User: A lysine on one helix of my target, a bacterial Sel1 repeat family protein or one domain of it, sits among a glutamate and two tyrosines from a nanobody. How does the whole interface fit together?

Target: MSALGVFRKTLAAASPPEGADLALQAIWWAGRGDWTQAHECAQANEGDPDCDWAHAWLHRKEGDLGNARYWYRCAGRPTPTSSLEQEWMEIATTLLARPLTTLRAES

Starting nanobody: EVQLVESGGGVVQPGRSLRLSCAASGFTSPHYESHWVRQAPGKGLEWIGYIYVPDITLYNPSLKSLVTISRDDSTNTLYLQMNSLRAEDTAIYYCAKAYIRVLNGRPTSNLDYWGKGTLVTVSS

Model: Every structure and binding outcome here is a prediction, with no measurement behind it. Numbering is sequential along each chain and follows no antibody scheme.

The lysine is target Lys9. It forms a salt bridge with binder Glu33, hydrogen bonds to binder Tyr50 and lies against binder Tyr52. In CDR1, His31 hydrogen bonds to the backbone of target Ser15, in the loop after the helix. CDR3 meets both helix and loop, and reaches the target's far end around Leu96 and Arg98.

User: Is binding lower or higher after P54V?

Model: Much higher, by prediction. Binder position 54, in CDR2, only grazes target Ala12 as either proline or valine. The new contacts are elsewhere: binder Val53 with target Ala12, binder Arg101 with target Glu18, and binder Arg106 with target Ala97. Removing proline's backbone constraint may let the nanobody settle more closely. This variant becomes the current lead, the base and comparison for further substitutions.

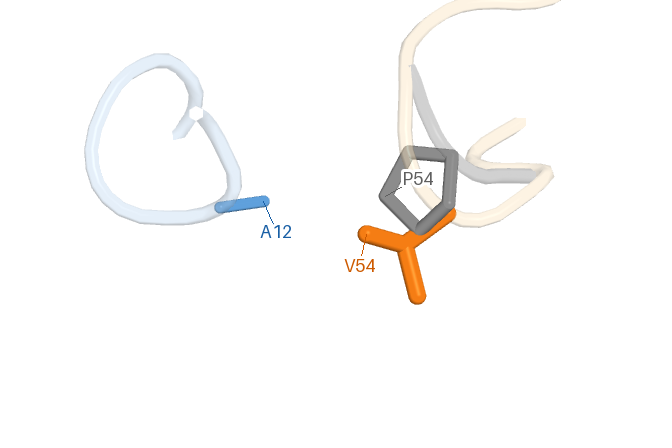
P54V beside target Ala12, with the old side chain gray, the new one orange and target residues blue. Here and below, any dashes link polar atoms that lie close in one sampled model; a bond that most other predictions lack is treated as absent in the text.

User: What do P30N and Y52V together do to affinity?

Model: They lower predicted affinity sharply. In the current lead, binder Pro30 rests on target Ala13, and binder Tyr52 covers target Lys9 and Thr10. The variant cannot be placed reliably on the target. Valine may be too short to replace the ring, but either substitution could be responsible.

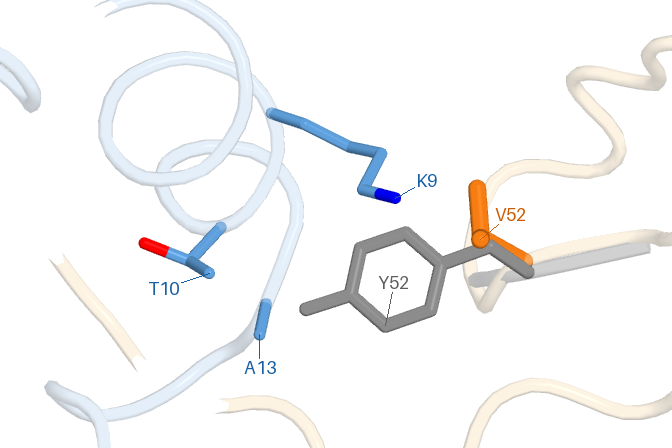
Y52V overlaid on the earlier pose, near target Lys9, Thr10 and Ala13.

User: Does P30D leave affinity intact?

Model: Predicted affinity actually increases, and by a lot. The CDR1 aspartate keeps proline's contact with target Ala13 and adds a hydrogen bond to the backbone of Ala14, which plausibly anchors the start of the target loop. Binder His31 also gains contact with target Ala13, while binder Arg106 trades a hydrogen bond to the target backbone at Ala97 for one at Leu96. P30D joins P54V in the current lead.

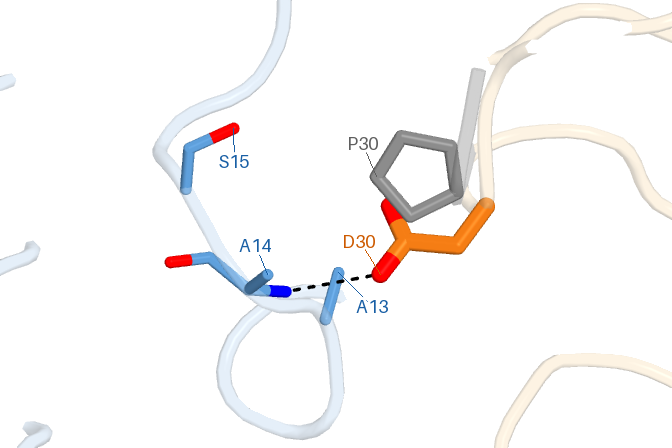
P30D with target Ala13, Ala14 and Ser15.

User: Is Y52I with Y99R something I'd regret ordering?

Model: Probably; modelled binding gets far worse, and no dependable pose emerges. The pair removes the binder's ring over target Lys9 and Thr10, along with CDR3 Tyr99, which lies against target Glu18 and hydrogen bonds to it. Arginine might seem a natural partner for glutamate, but its effect cannot be separated from the isoleucine's.

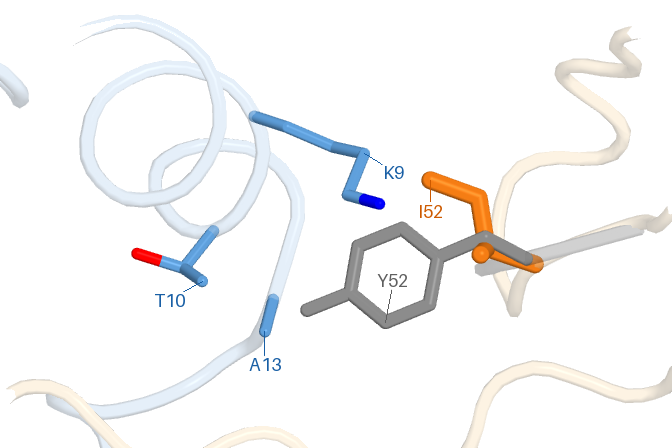
Y52I overlaid on the earlier pose, near target Lys9, Thr10 and Ala13.

User: Is G105E favourable or unfavourable for binding?

Model: Strongly unfavourable in the prediction. Gly105 in CDR3 lightly brushes target Leu24, Leu95, Leu96 and Leu103, while the glutamate variant has no trustworthy placement. A side chain may not fit there, particularly a charged one among leucines, or the loop may need glycine's backbone freedom.

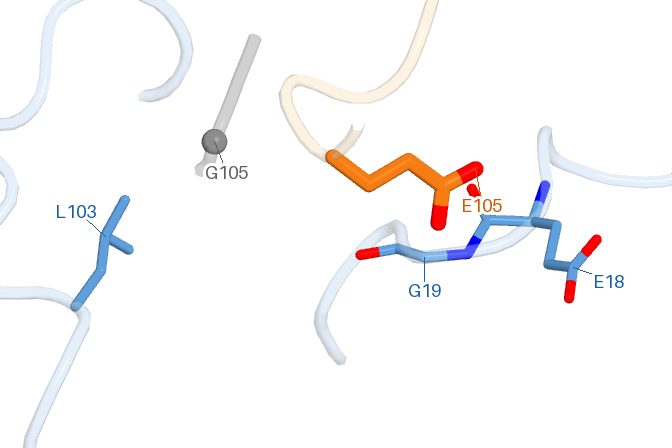
G105E superimposed on the earlier pose, with target Glu18, Gly19 and Leu103.

User: Does V102Y tend to improve or spoil binding?

Model: It is expected to spoil it. Val102 in CDR3 sits against target Pro17, Gly19 and Ala20, and its backbone hydrogen bonds to that of Glu18. Tyrosine keeps all this and reaches target Leu24 and Leu96. Elsewhere, binder Ile100 gains target Pro17, and binder His31 gains target Pro16 but loses Thr10 and Ala13. The larger ring may shift the nanobody's seating, so extra contact need not mean a better fit.

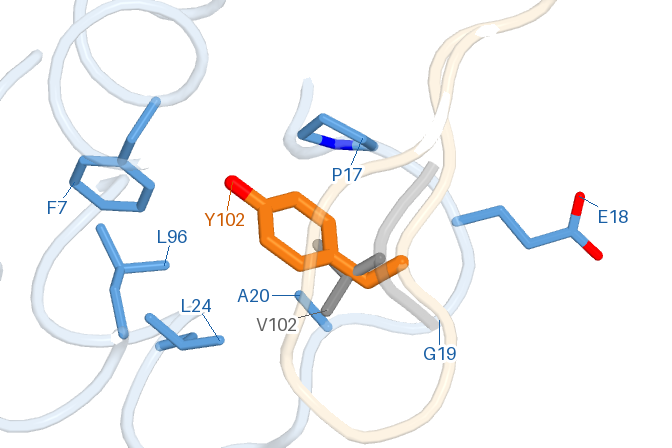
V102Y with target Pro17 through Ala20, Leu24 and Leu96.

User: Is binding lower or higher after Y52F?

Model: Lower, as computed. Phenylalanine still lies against target Lys9 but loses tyrosine's contact with Thr10, and binder His31 loses that threonine too. Only a hydroxyl has gone, which suggests that it helps position the ring across the helix.

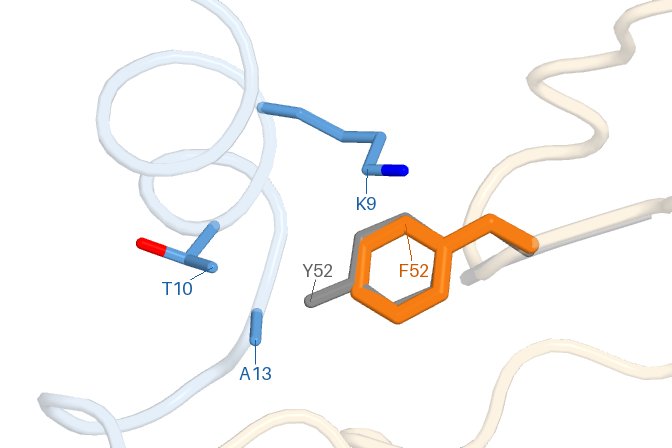
Y52F with target Lys9, Thr10 and Ala13.

User: What does L58M do to affinity?

Model: Nothing meaningful; predicted affinity holds steady. Leu58 in CDR2 hardly reaches target Met1, whereas methionine makes fuller contact. Chain ends are often mobile, so touching this one may be worth little. The current lead keeps leucine.

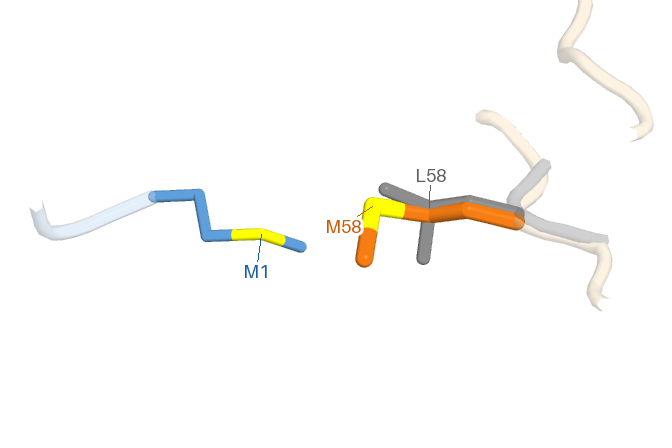
L58M beside target Met1.

User: Does H31V leave affinity intact?

Model: No, computed affinity drops steeply. Binder His31 touches target Thr10, Ala13 and Pro17 and hydrogen bonds to the Ser15 backbone, bridging helix and loop. With valine, the bound arrangement is uncertain. Its short side chain cannot form that bond and probably cannot span the gap.

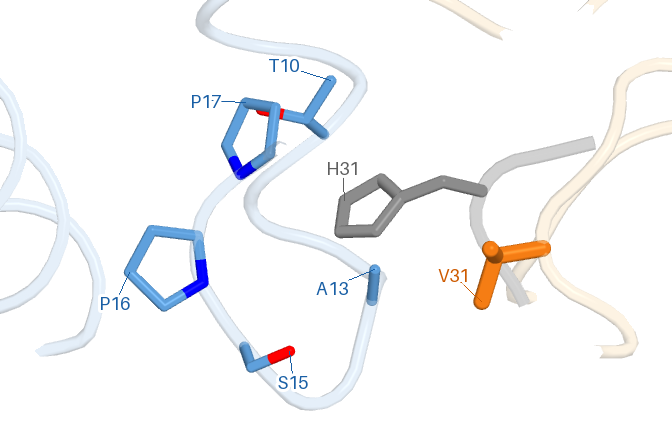
H31V overlaid on the earlier pose, with target Thr10, Ala13, Ser15, Pro16 and Pro17.

User: Would I regret ordering Y52W with V53L?

Model: Probably; predicted binding is much worse. Binder Tyr52 and Val53 lie along the target helix, the first on Lys9 and Thr10, the second on Ala12 and Ala13. Enlarging both may crowd that surface, although the variant gives no reliable structure to show this, and neither substitution can be singled out.

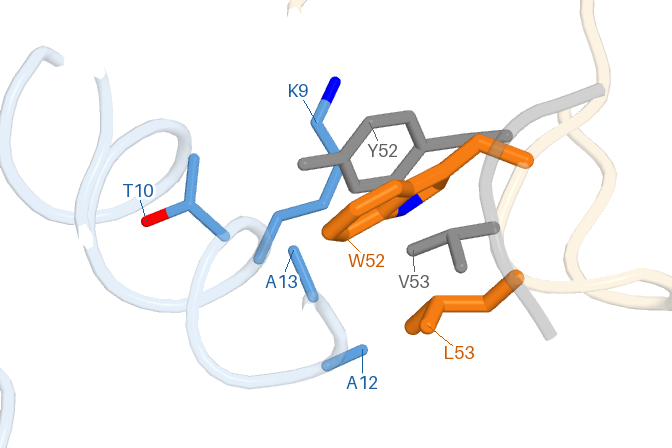
Y52W and V53L superimposed on the earlier pose, with target Lys9, Thr10, Ala12 and Ala13.

User: Tell me whether Y52M with G105L is favourable or unfavourable.

Model: Very unfavourable for modelled binding, with no convincing pose. Methionine replaces the binder's flat ring over target Lys9 and Thr10, and leucine adds bulk where glycine skims the target's leucines. Both positions also suffer when changed alone to other residues, so either could contribute.

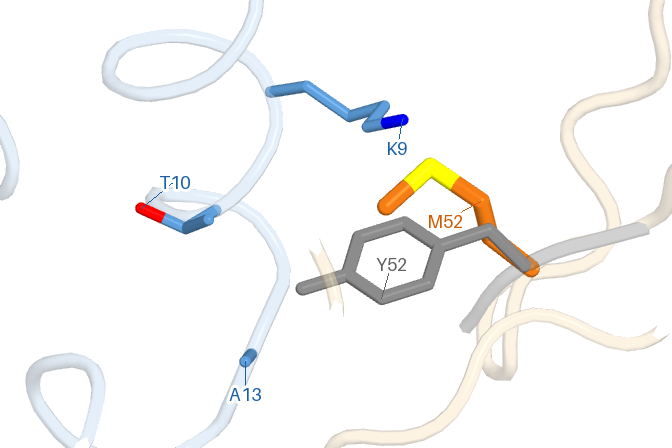
Y52M overlaid on the earlier pose, near target Lys9, Thr10 and Ala13.

User: Do V54G and P107L together improve or spoil binding?

Model: They are predicted to improve it. Pro107 in CDR3 touches target Ala3 and Val6. Leucine leaves Ala3 and reaches a hydrophobic patch of target Val6, Phe7, Pro17 and Leu96. Binder Gly54 gives up valine's faint touch on target Ala12 and makes no lasting contact.

Elsewhere, binder His31 adds a hydrogen bond to the target Pro16 backbone, and binder Ile100 gains target Val6. Binder Val102 loses target Pro17, and binder Arg106 loses its bond to target Leu96. Filling the patch is a plausible reason for the gain, but neither substitution appears alone. Both enter the current lead, alongside P30D.

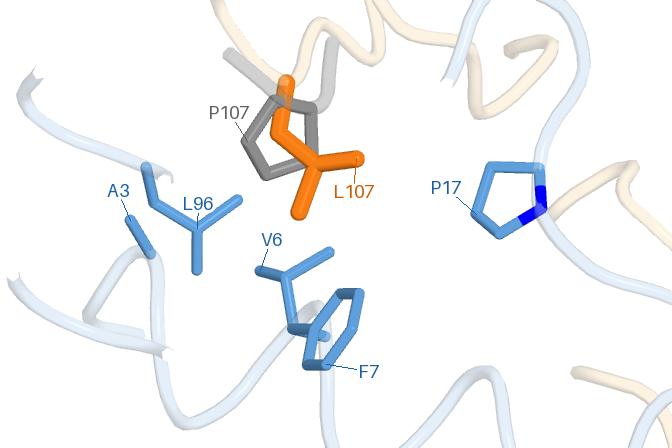
P107L with target Ala3, Val6, Phe7, Pro17 and Leu96.

User: Is binding lower or higher after H31Y with N104G?

Model: Lower, in the prediction. Tyrosine keeps histidine's packing and its hydrogen bond to the target Ser15 backbone, but loses the bond to Pro16. Position 104 in CDR3 only skims target Leu100, before and after. The contacts point toward binder position 31, though the pair alone cannot establish that.

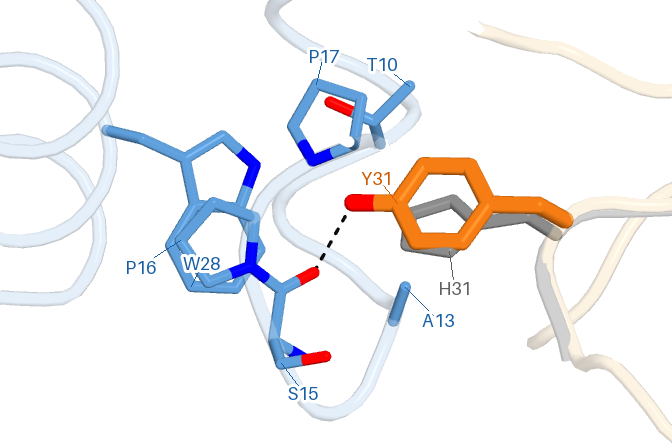
H31Y with target Thr10, Ala13, Ser15, Pro16 and Pro17.

User: What does I100N do to affinity?

Model: It lowers predicted affinity. Ile100 in CDR3 rests against target Val6 and Thr10. Asparagine keeps Thr10, loses Val6 and hydrogen bonds to target Lys9, while binder Tyr50 loses its own bond to that lysine. The variant seems to give up hydrophobic contact merely to exchange one hydrogen bond for another.

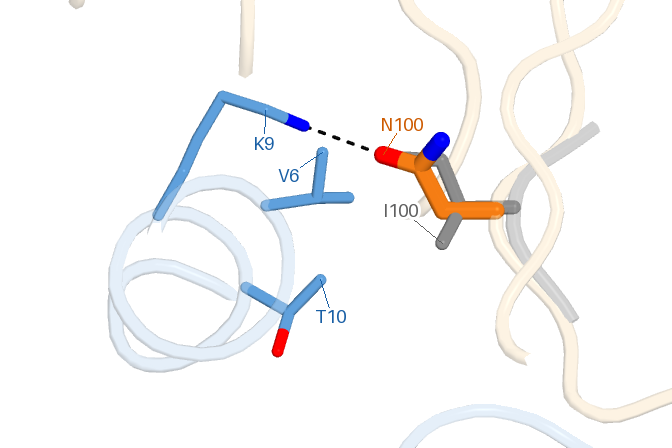
I100N with target Val6, Lys9 and Thr10.

User: Does V102H leave affinity intact?

Model: No, modelled affinity drops. Histidine retains valine's backbone bond with target Glu18 and its contacts with Gly19, Ala20 and Leu24, and adds a hydrogen bond to the Gly19 backbone. The contacts do not explain the decline. As with tyrosine, a larger, more polar ring may suit this spot less well than valine.

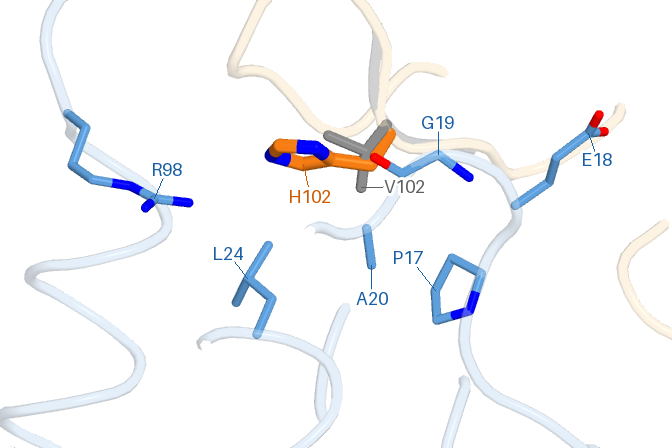
V102H with target Glu18, Gly19, Ala20 and Leu24.

User: Is V53W with L107Q an order I'd regret?

Model: Probably; binding is expected to be far worse, and the complex has no well-defined arrangement. Tryptophan adds bulk where binder Val53 meets target Ala12 and Ala13. Glutamine puts a polar amide where binder Leu107 meets the hydrophobic patch around target Phe7. Crowding, polarity or both could be responsible.

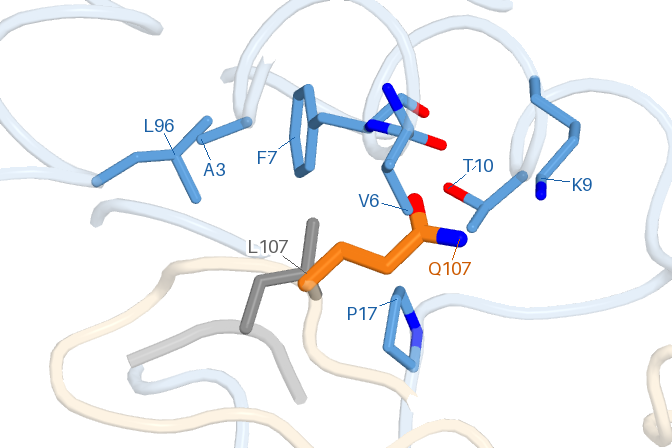
L107Q superimposed on the earlier pose, with target Val6, Phe7, Pro17 and Leu96.

User: Is H31Y alone favourable or unfavourable?

Model: Unfavourable for predicted binding. Again the hydrogen bond to target Ser15 survives and the one to Pro16 disappears. Binder Val53, Tyr99 and Leu107 also lose contact with target Ala13, Glu18 and Pro17, respectively. Histidine's compact ring with two nitrogens seems to match this backbone better than tyrosine or valine does.

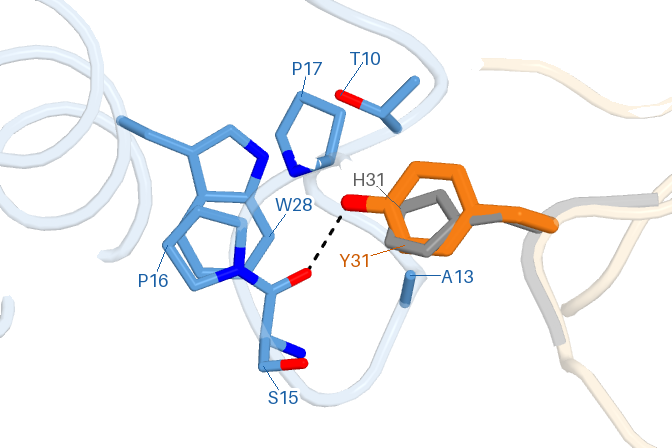
H31Y among target Thr10, Ala13, Ser15, Pro16 and Pro17.

User: Does N104G alone tend to improve or spoil binding?

Model: It seems to do neither, as modelled. Both asparagine and glycine make only glancing contact with target Leu100. This supports H31Y as the cause of the pair's decline. The current lead keeps Asn104.

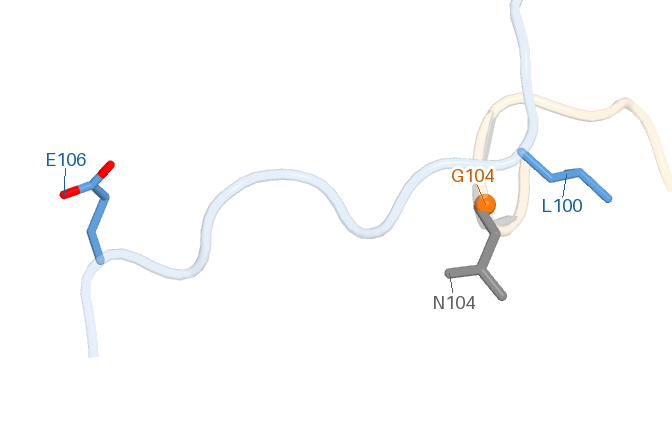
N104G with target Leu100 and Glu106.

User: Which design ranks best overall?

Model: The variant that introduces V54G and P107L, which differs from the start by P30D, P54G and P107L. Its predicted binding is far better than the starting nanobody's, and its interface is modelled with confidence.

Its sequence: EVQLVESGGGVVQPGRSLRLSCAASGFTSDHYESHWVRQAPGKGLEWIGYIYVGDITLYNPSLKSLVTISRDDSTNTLYLQMNSLRAEDTAIYYCAKAYIRVLNGRLTSNLDYWGKGTLVTVSS

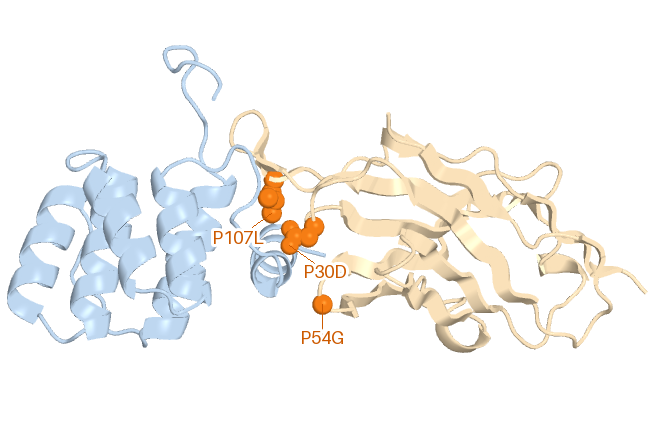
The whole final complex, with the target pale blue, the binder pale orange and side chains that differ from the start as orange spheres.

User: What does this target want from a binder?

Model: Along the target loop, the predictions favour hydrogen bonds to the backbone, made by binder Asp30 and His31 and by the main chain of a compact, nonpolar Val102. On the helix, they favour binder Tyr52 over target Lys9 and Thr10, with hydrophobic Ile100 from CDR3 alongside. They also favour binder Leu107 in the patch around target Phe7, at least together with Gly54. Binder Glu33 and Tyr50 hold target Lys9, binder Tyr99 bonds to target Glu18, and binder Arg106 bonds to the target Arg98 backbone, though no variant isolates their contributions.

The predictions argue against proline at binder positions 30 and 54, rings at 102, asparagine at 100, and replacing His31, Tyr52 or Gly105. Extra bulk at binder position 53 is suspect, but appears only in pairs. Binder positions 58 and 104 tolerate the substitutions tried without benefit. Any new contact should be weighed against those it displaces.